The target is a DUF4377 domain-containing protein from Aeromonas, or possibly one domain of it, and the binder is a nanobody.

Target sequence: MKAPMLLCSALLLSACQSTPATETLYIQDKLADCVGVAPMKCMQVRSQPGESWTLFYQQIEGFTFEPGFRYQLEVRTEQLTDVPADASSVRYQLIKVVSKEAAR

Starting nanobody: QVQLVESGGGVVQPGRSLRLSCAASGFTISYENTGWYRQAPGKQRELVASIWTSLGQTYYADSVKGRFTISRDNSKNTMYLQMNSLKPEDTAVYYCAKYFVTPSGEILYVWGQGTQVTVSS

Backbone model:
Amino acid sequence: MKAPMLLCSALLLSACQSTPATETLYIQDKLADCVGVAPMKCMQVRSQPGESWTLFYQQIEGFTFEPGFRYQLEVRTEQLTDVPADASSVRYQLIKVVSKEAAR
Amino acid sequence: QVQLVESGGGVVQPGRSLRLSCAASGFTISYENTGWYRQAPGKQRELVASIWTSLGQTYYADSVKGRFTISRDNSKNTMYLQMNSLKPEDTAVYYCAKYFVTPSGEILYVWGQGTQVTVSS
């Protein structure tokens, strides 16, 4: 009786995506003029080094911006479902400050 | 479950003061952009004052600068509008709101029910 040994497949590695989405945000050391509900100052952000800075109109819960520092943050994002239908609202929550460097 | 409840409106004579309160539930007010709007009869709703959470920035409409003060008490999850030197032109329904500015610049609101302020002799 021959019994070929079947390979134990490690195909059970696909259970991934149960954690909330996280992403890196880079924060510029200066605020820029922007227009939300009124003329205001906005943080400037980018997703990767070398990208152009863009105006950031949202809030990052748990983060207090200090002018004069560049930041790398790890943030959690959530889609909010209770807003009017034509736009998704994204909530940003600070996970940690990866770096905080004086801009000089 | 997000709610905003205004209180403190009433009928007052010109030159008097009122303090409006906006009690928030279902969210933490210190993490949100919030503001006071008003709507007079036959007029569009207009921004009166707002506070931008990330730096505590405030905005006041020109018609209320120097007379109105927006503030928050984070321990009570409540926003206030102190209205001094009230004028008949300040007569309106006052609404508190939280708002969210999308990446495309669209503004989305959650409104309170409103509280009537009437300034008349």

The site is made mostly of loops. The nanobody's CDR1 and CDR2 sit around target Gln59 and Glu61, with CDR2 also reaching Met40 and Lys41. CDR3 spans target Val37, Tyr57, Gln58 and the stretch from Pro84 to Ser89. All structures and binding effects described here are computed rather than measured. Residues are numbered sequentially along each chain, not by an antibody scheme, and mutations are always in the binder.

## Mutant 1: V101I/T102S

For the binder carrying V101I/T102S, predicted association with the target is on par with the starting design. In CDR3, Ile101 rests against target Tyr57 as valine did and adds a backbone hydrogen bond to Gln58. Binder residue 102 only grazes the target, at Ala87 before and Tyr57 after. Neither conservative mutation is kept.

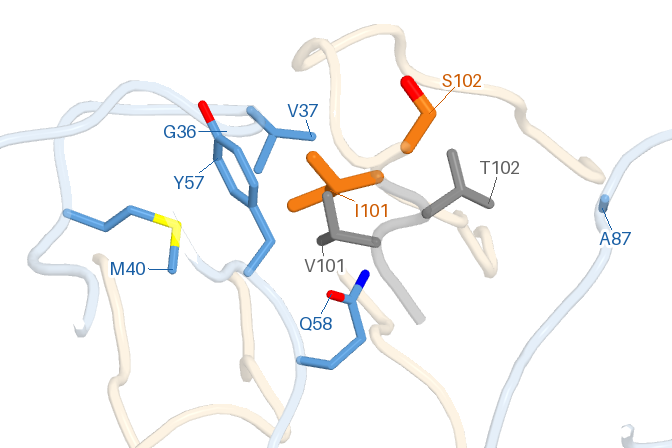
V101I/T102S, with old side chains in gray, new ones in orange, and target residues including Tyr57, Gln58 and Ala87 in blue. Throughout, dashed lines are the polar contacts of just the one model drawn; the text counts only contacts that most of the models share.

## Mutant 2: V101I/E106D

V101I/E106D is predicted to render the binder neither more nor less potent at binding. Binder Glu106 lies near the like-charged target Asp86, whereas the shorter Asp106 has no lasting contact. The pose shifts, with binder Ile101 reaching target Gly36 as well as Tyr57, and binder Leu55 meeting target Lys41. Any relief of repulsion brings no net gain, so the starting design stays.

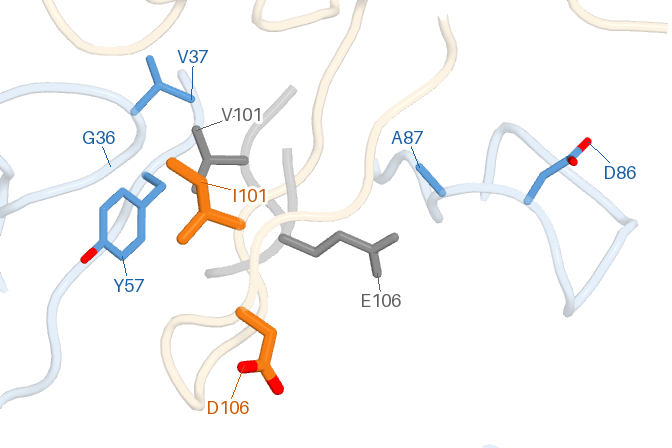
V101I/E106D with target Gly36, Tyr57 and Asp86.

## Mutant 3: F100Y

With F100Y, the modelled hold of the binder on the target tightens. This CDR3 ring still lies against target Gln58 and Ser89, but now also meets Leu80 and hydrogen-bonds to the backbone of Val90. Next door, binder Val101 gains a backbone hydrogen bond to target Gln58. Tyrosine adds only a hydroxyl, which probably anchors the ring without sacrificing its packing. This becomes the best design so far.

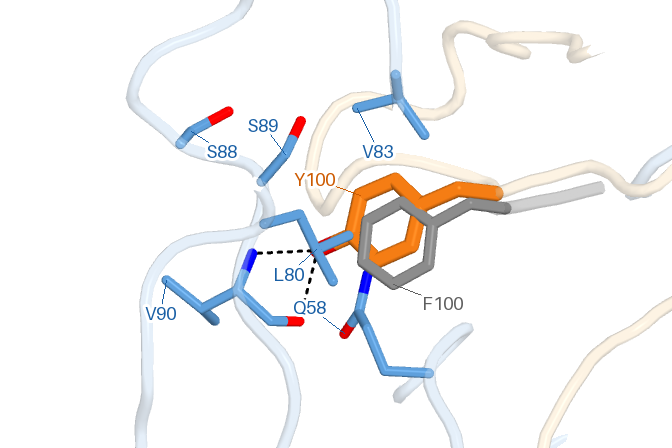
F100Y with target Gln58, Leu80, Ser89 and Val90.

## Mutant 4: K98N/Y99L/I107M

In silico, the K98N/Y99L/I107M variant's predicted affinity declines sharply relative to the best design so far. These CDR3 mutations remove the charge that pairs with target Asp82 and reshape two side chains lying on target Val37. The mutant cannot be placed reliably, so its new contacts are unknown. Either disturbance could be responsible, and the set is dropped.

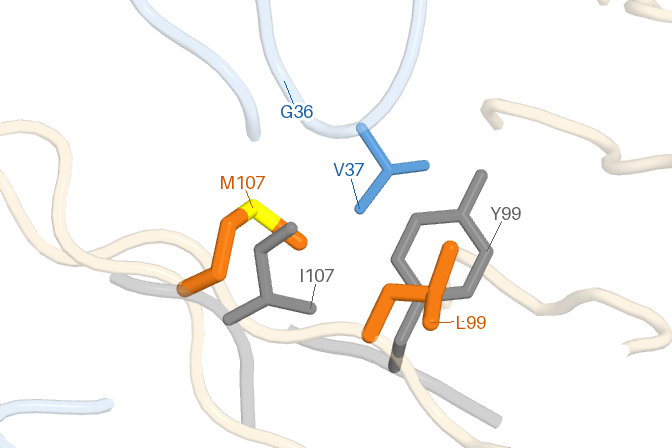
I107M and Y99L with target Gly36 and Val37.

## Mutant 5: Y31F/E32P/S54D

With Y31F/E32P/S54D, the modelled complex seems far more loosely bound. Beforehand, binder Tyr31 contacts target Gln59 and Glu61, binder Glu32 forms a salt bridge with target Arg91, and binder Ser54 rests on target Gln59. Proline cannot keep that bridge and may distort CDR1, while aspartate brings a charge into CDR2. Without a trustworthy pose, these explanations remain guesses. None of the mutations is kept.

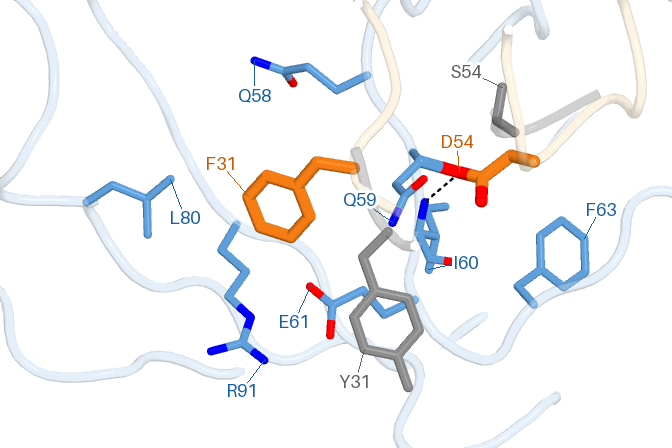
Y31F and S54D with target Gln59, Glu61 and Arg91.

## Mutant 6: S54Q/P103R/I107M

In simulations of the complex, the S54Q/P103R/I107M variant is predicted to bind less favorably than the best design so far. Binder Gln54 reaches target Met43 and hydrogen-bonds to the backbone of Ile60 and Phe63, while binder Met107 adds target Gly36. However, Arg103 gives up proline's contact with target Ser88, and binder Tyr100 loses its packing on target Gln58 and its bond to Val90. The new contacts apparently fail to repay those losses, and the mutant is set aside.

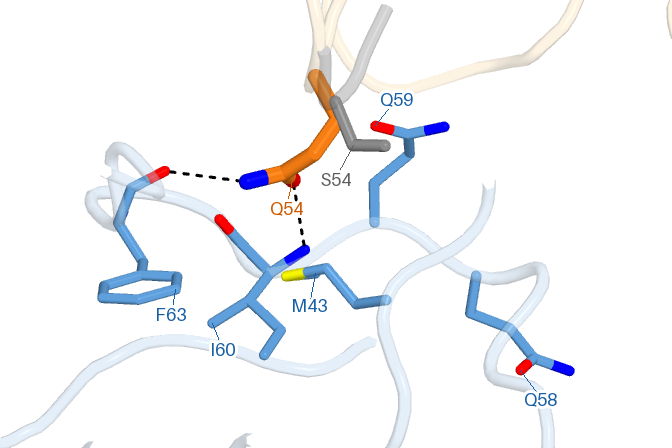
S54Q with target Met43, Gln59, Ile60 and Phe63.

## Mutant 7: Y31N/L108Y

For the binder carrying Y31N/L108Y, predicted association is favored over the best design so far. In CDR3, Leu108 lay against target Val83 and Asp86, whereas Tyr108 covers Val83, Pro84 and Ala87, a nonpolar patch that plausibly suits a broad ring. Binder Tyr100 also gains target Val83, and binder Glu106 is no longer close to target Asp86. In CDR1, Asn31 keeps the backbone bond to target Gln59 but loses the packing on Glu61. The two effects cannot be separated, and both mutations carry forward.

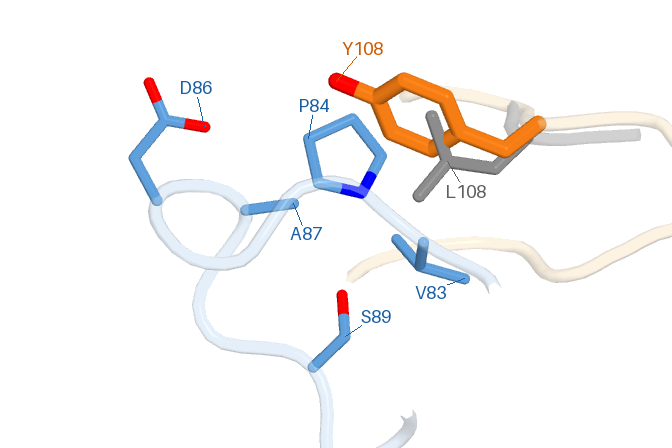
L108Y with target Val83, Pro84, Asp86 and Ala87.

## Mutant 8: W52Y

W52Y leaves the binder's predicted binding potency about where it was. Either ring at this CDR2 position leans on target Met40, suggesting that the smaller aromatic is enough for that contact. The best design so far retains tryptophan.

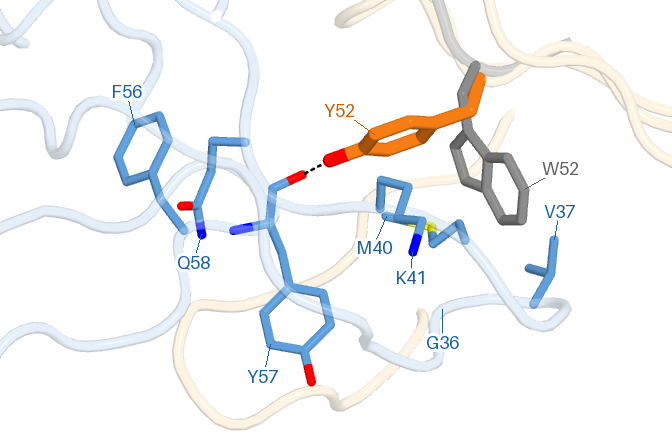
W52Y with target Met40, Phe56 and Tyr57.

## Mutant 9: Y100K/I107V/Y108G

With Y100K/I107V/Y108G, the computed hold on the target loosens greatly. Binder Lys100 only brushes target Asp86 and Ser89, and binder Gly108 makes no stable contact, although Val107 still meets target Val37. The salt bridge to target Asp82 and the backbone bond to Gln58 also disappear. A flexible charged chain and a glycine probably cannot fill the space left by two rings. The mutant is discarded.

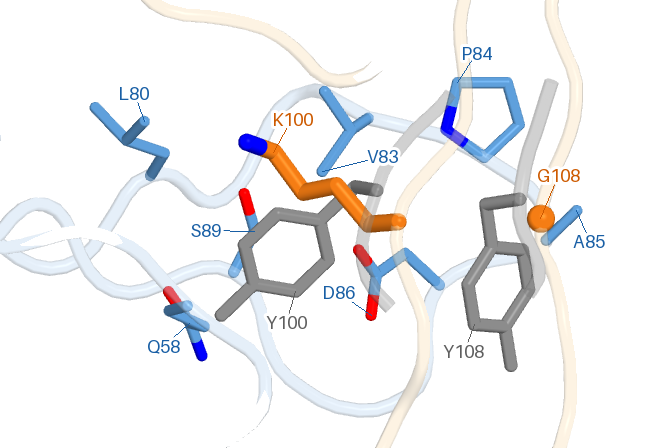
Y100K and Y108G with target Leu80, Val83, Pro84 and Ser89.

## Mutant 10: T53S/Y100F/Y108L

The computed affinity of T53S/Y100F/Y108L declines relative to the best design so far. Binder Phe100 preserves much of the ring's packing but loses target Val83 and the bond to Val90. Binder Leu108 merely skims target Val83 and Ser89, and binder Ser53 has little contact with target Gln59. The backbone bond to target Gln58 goes too. This supports the value of the two tyrosines, which stay, though T53S may share the blame.

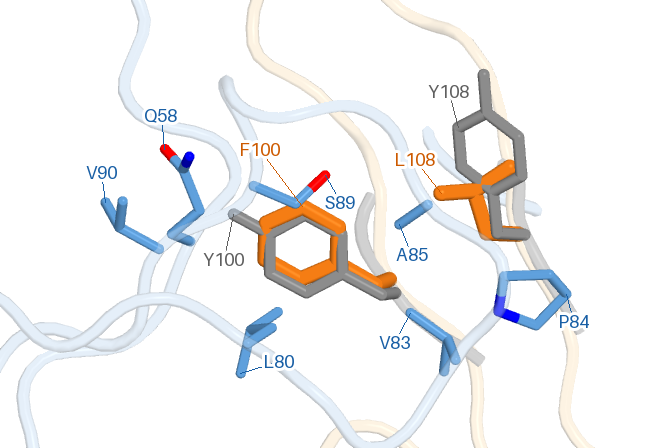
Y100F and Y108L with target Val83, Pro84 and Val90.

## Mutant 11: W52Y/S54P/V101I

With W52Y/S54P/V101I, the predicted complex seems more tightly bound. Binder Tyr52 keeps target Met40 and now both packs against Tyr57 and hydrogen-bonds to its backbone. Binder Pro54 contacts target Gln58 as well as Gln59, while Ile101 retains valine's contacts. Elsewhere, binder Ile107 gains target Gly36, and binder Asn31 loses its backbone bond to target Gln59.

W52Y alone and the earlier V101I pairs made little difference, so proline may be stiffening CDR2 in a shape that lets the tyrosine engage. No mutant tests S54P alone, however. All three mutations join the best design so far.

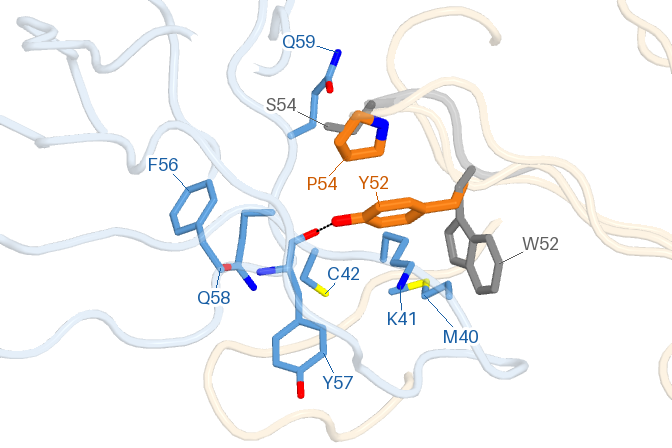
W52Y and S54P with target Met40, Tyr57, Gln58 and Gln59.

## Mutant 12: Y99A/I101S

In simulations, the Y99A/I101S variant is predicted to bind far less favorably than the best design so far. Binder Tyr99 and Ile101 ordinarily cover target Val37 and Tyr57, respectively. No dependable pose emerges for the mutant, but alanine and the small, polar serine probably offer too little nonpolar surface to replace them. Neither is kept.

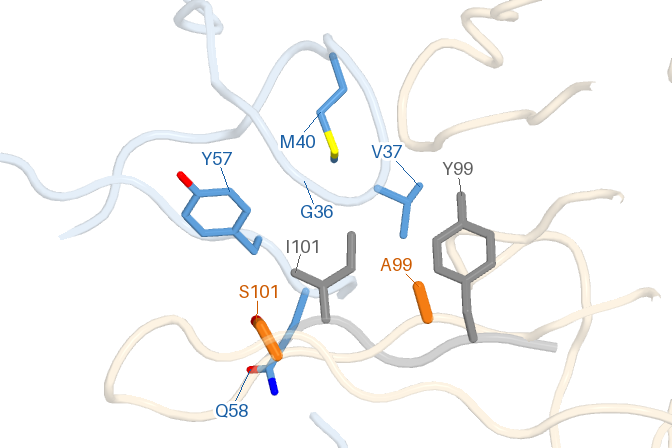
I101S and Y99A with target Val37, Tyr57 and Gln58.

## Mutant 13: V110I

For the binder carrying V110I, predicted association is on par with the best design so far. The extra carbon turns a glancing CDR3 contact with target Asp82 into firmer packing, while binder Asn31 loses a contact with target Glu61. A nonpolar group may gain little beside a charged residue, and valine stays.

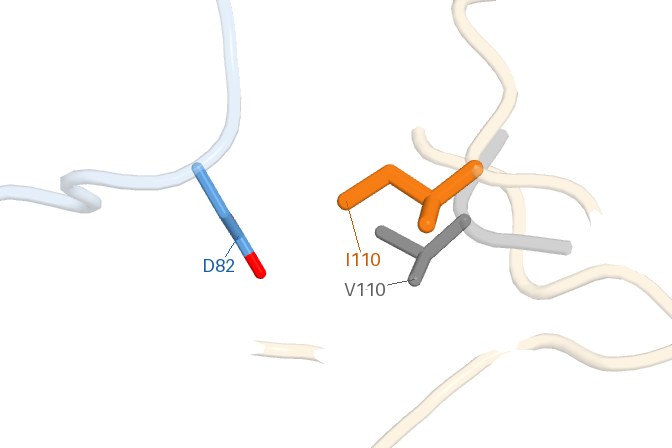
V110I with target Asp82.

## Mutant 14: N31Y/P54Q/Y100H

N31Y/P54Q/Y100H is predicted to render the binder less potent at binding. Binder His100 packs much as tyrosine does, but hydrogen-bonds to target Ser89 instead of the Val90 backbone. Binder Gln54 leaves target Gln58 and Gln59 for Met43, and binder Ile101 loses its backbone bond to target Gln58. Restoring Tyr31 recovers the bond to target Gln59, apparently without compensating. The shorter ring at 100 or the loss of proline could each matter, and the set is dropped.

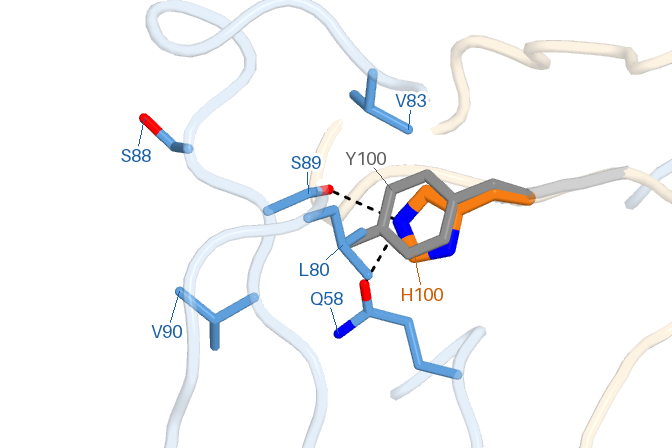
Y100H with target Leu80, Val83, Ser89 and Val90.

## Mutant 15: P54T/P103H

With P54T/P103H, the modelled hold on the target loosens markedly. Both binder prolines rest on target Gln58 beforehand. Afterward, Thr54 lies against target Leu31, and His103 only grazes target Tyr57 and Gln58. Binder Tyr52 also loses its packing on target Tyr57, although binder Asn31 gains a hydrogen bond to target Glu61. Proline restricts the backbone, so these replacements may slacken both CDR2 and CDR3. Both prolines stay.

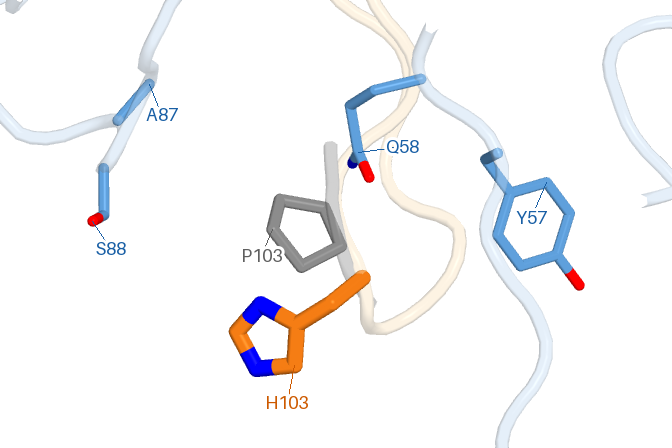
P103H with target Tyr57, Gln58 and Ser88.

## Mutant 16: T53V/Y100A

In silico, the T53V/Y100A variant's predicted affinity falls far below that of the best design so far. Binder Ala100 scarcely reaches target Val83 and Ser89, forfeiting the ring's packing and the bond to Val90. Binder Val53 sits more closely on target Gln59, but binder Tyr52 trades target Tyr57 for Val37 and the Ala38 backbone. The missing ring is the likelier cause, though it is not tested alone. Neither mutation is kept.

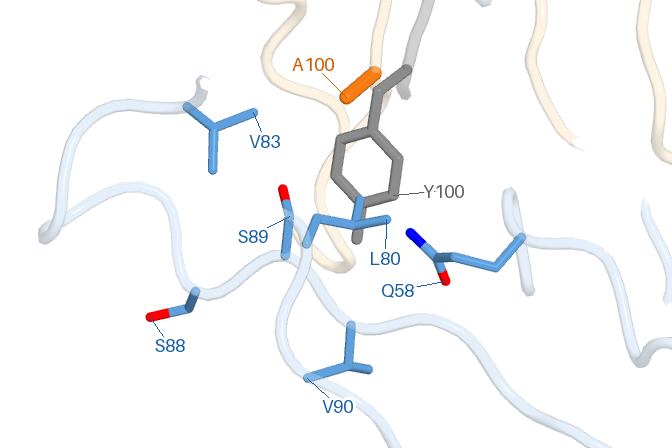
Y100A with target Gln58, Leu80, Val83, Ser89 and Val90.

## The final design

The overall best is mutant 11, which carries Y31N/W52Y/S54P/F100Y/V101I/L108Y. It is predicted to bind far better than the starting nanobody, and its interface is modelled with confidence.

Final sequence: QVQLVESGGGVVQPGRSLRLSCAASGFTISNENTGWYRQAPGKQRELVASIYTPLGQTYYADSVKGRFTISRDNSKNTMYLQMNSLKPEDTAVYYCAKYYITPSGEIYYVWGQGTQVTVSS

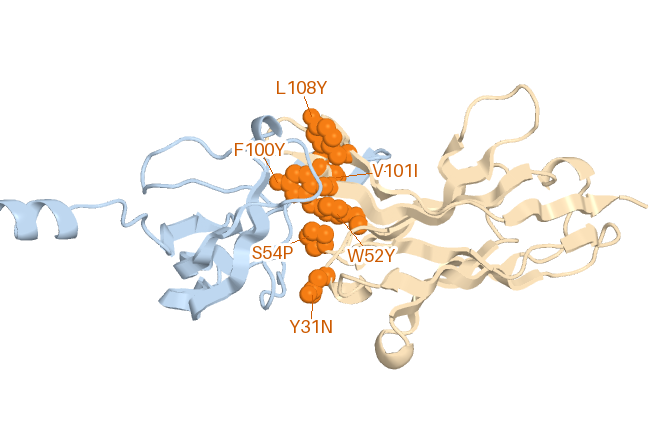
The whole final complex, with the target in pale blue, the binder in pale orange, and side chains that differ from the start as orange spheres.

## What this target wants from a binder

The predictions most clearly favor tyrosine at binder position 100, where the ring meets target Gln58, Leu80, Val83 and Ser89 and the hydroxyl can reach the Val90 backbone. It is the only gain traced to a single mutation.

Evidence from combined mutations favors another tyrosine at 108, over target Val83 and Pro84, which arrives together with binder Asn31. In CDR2 it favors Tyr52 against target Met40 and Tyr57, paired with Pro54 against target Gln58 and Gln59. The favored CDR3 also keeps Lys98 opposite target Asp82, Tyr99 and Ile107 on target Val37, a branched nonpolar residue at 101 on target Tyr57, and Pro103 beside target Gln58.

The predictions disfavor combinations that strip the CDR3 rings down to small or charged residues, replace the prolines at 54 and 103, or remove salt-bridging charges. Conservative changes at 102, 106 and 110 appear to offer little, and extra hydrogen bonds elsewhere are not expected to help if they unseat binder Tyr100.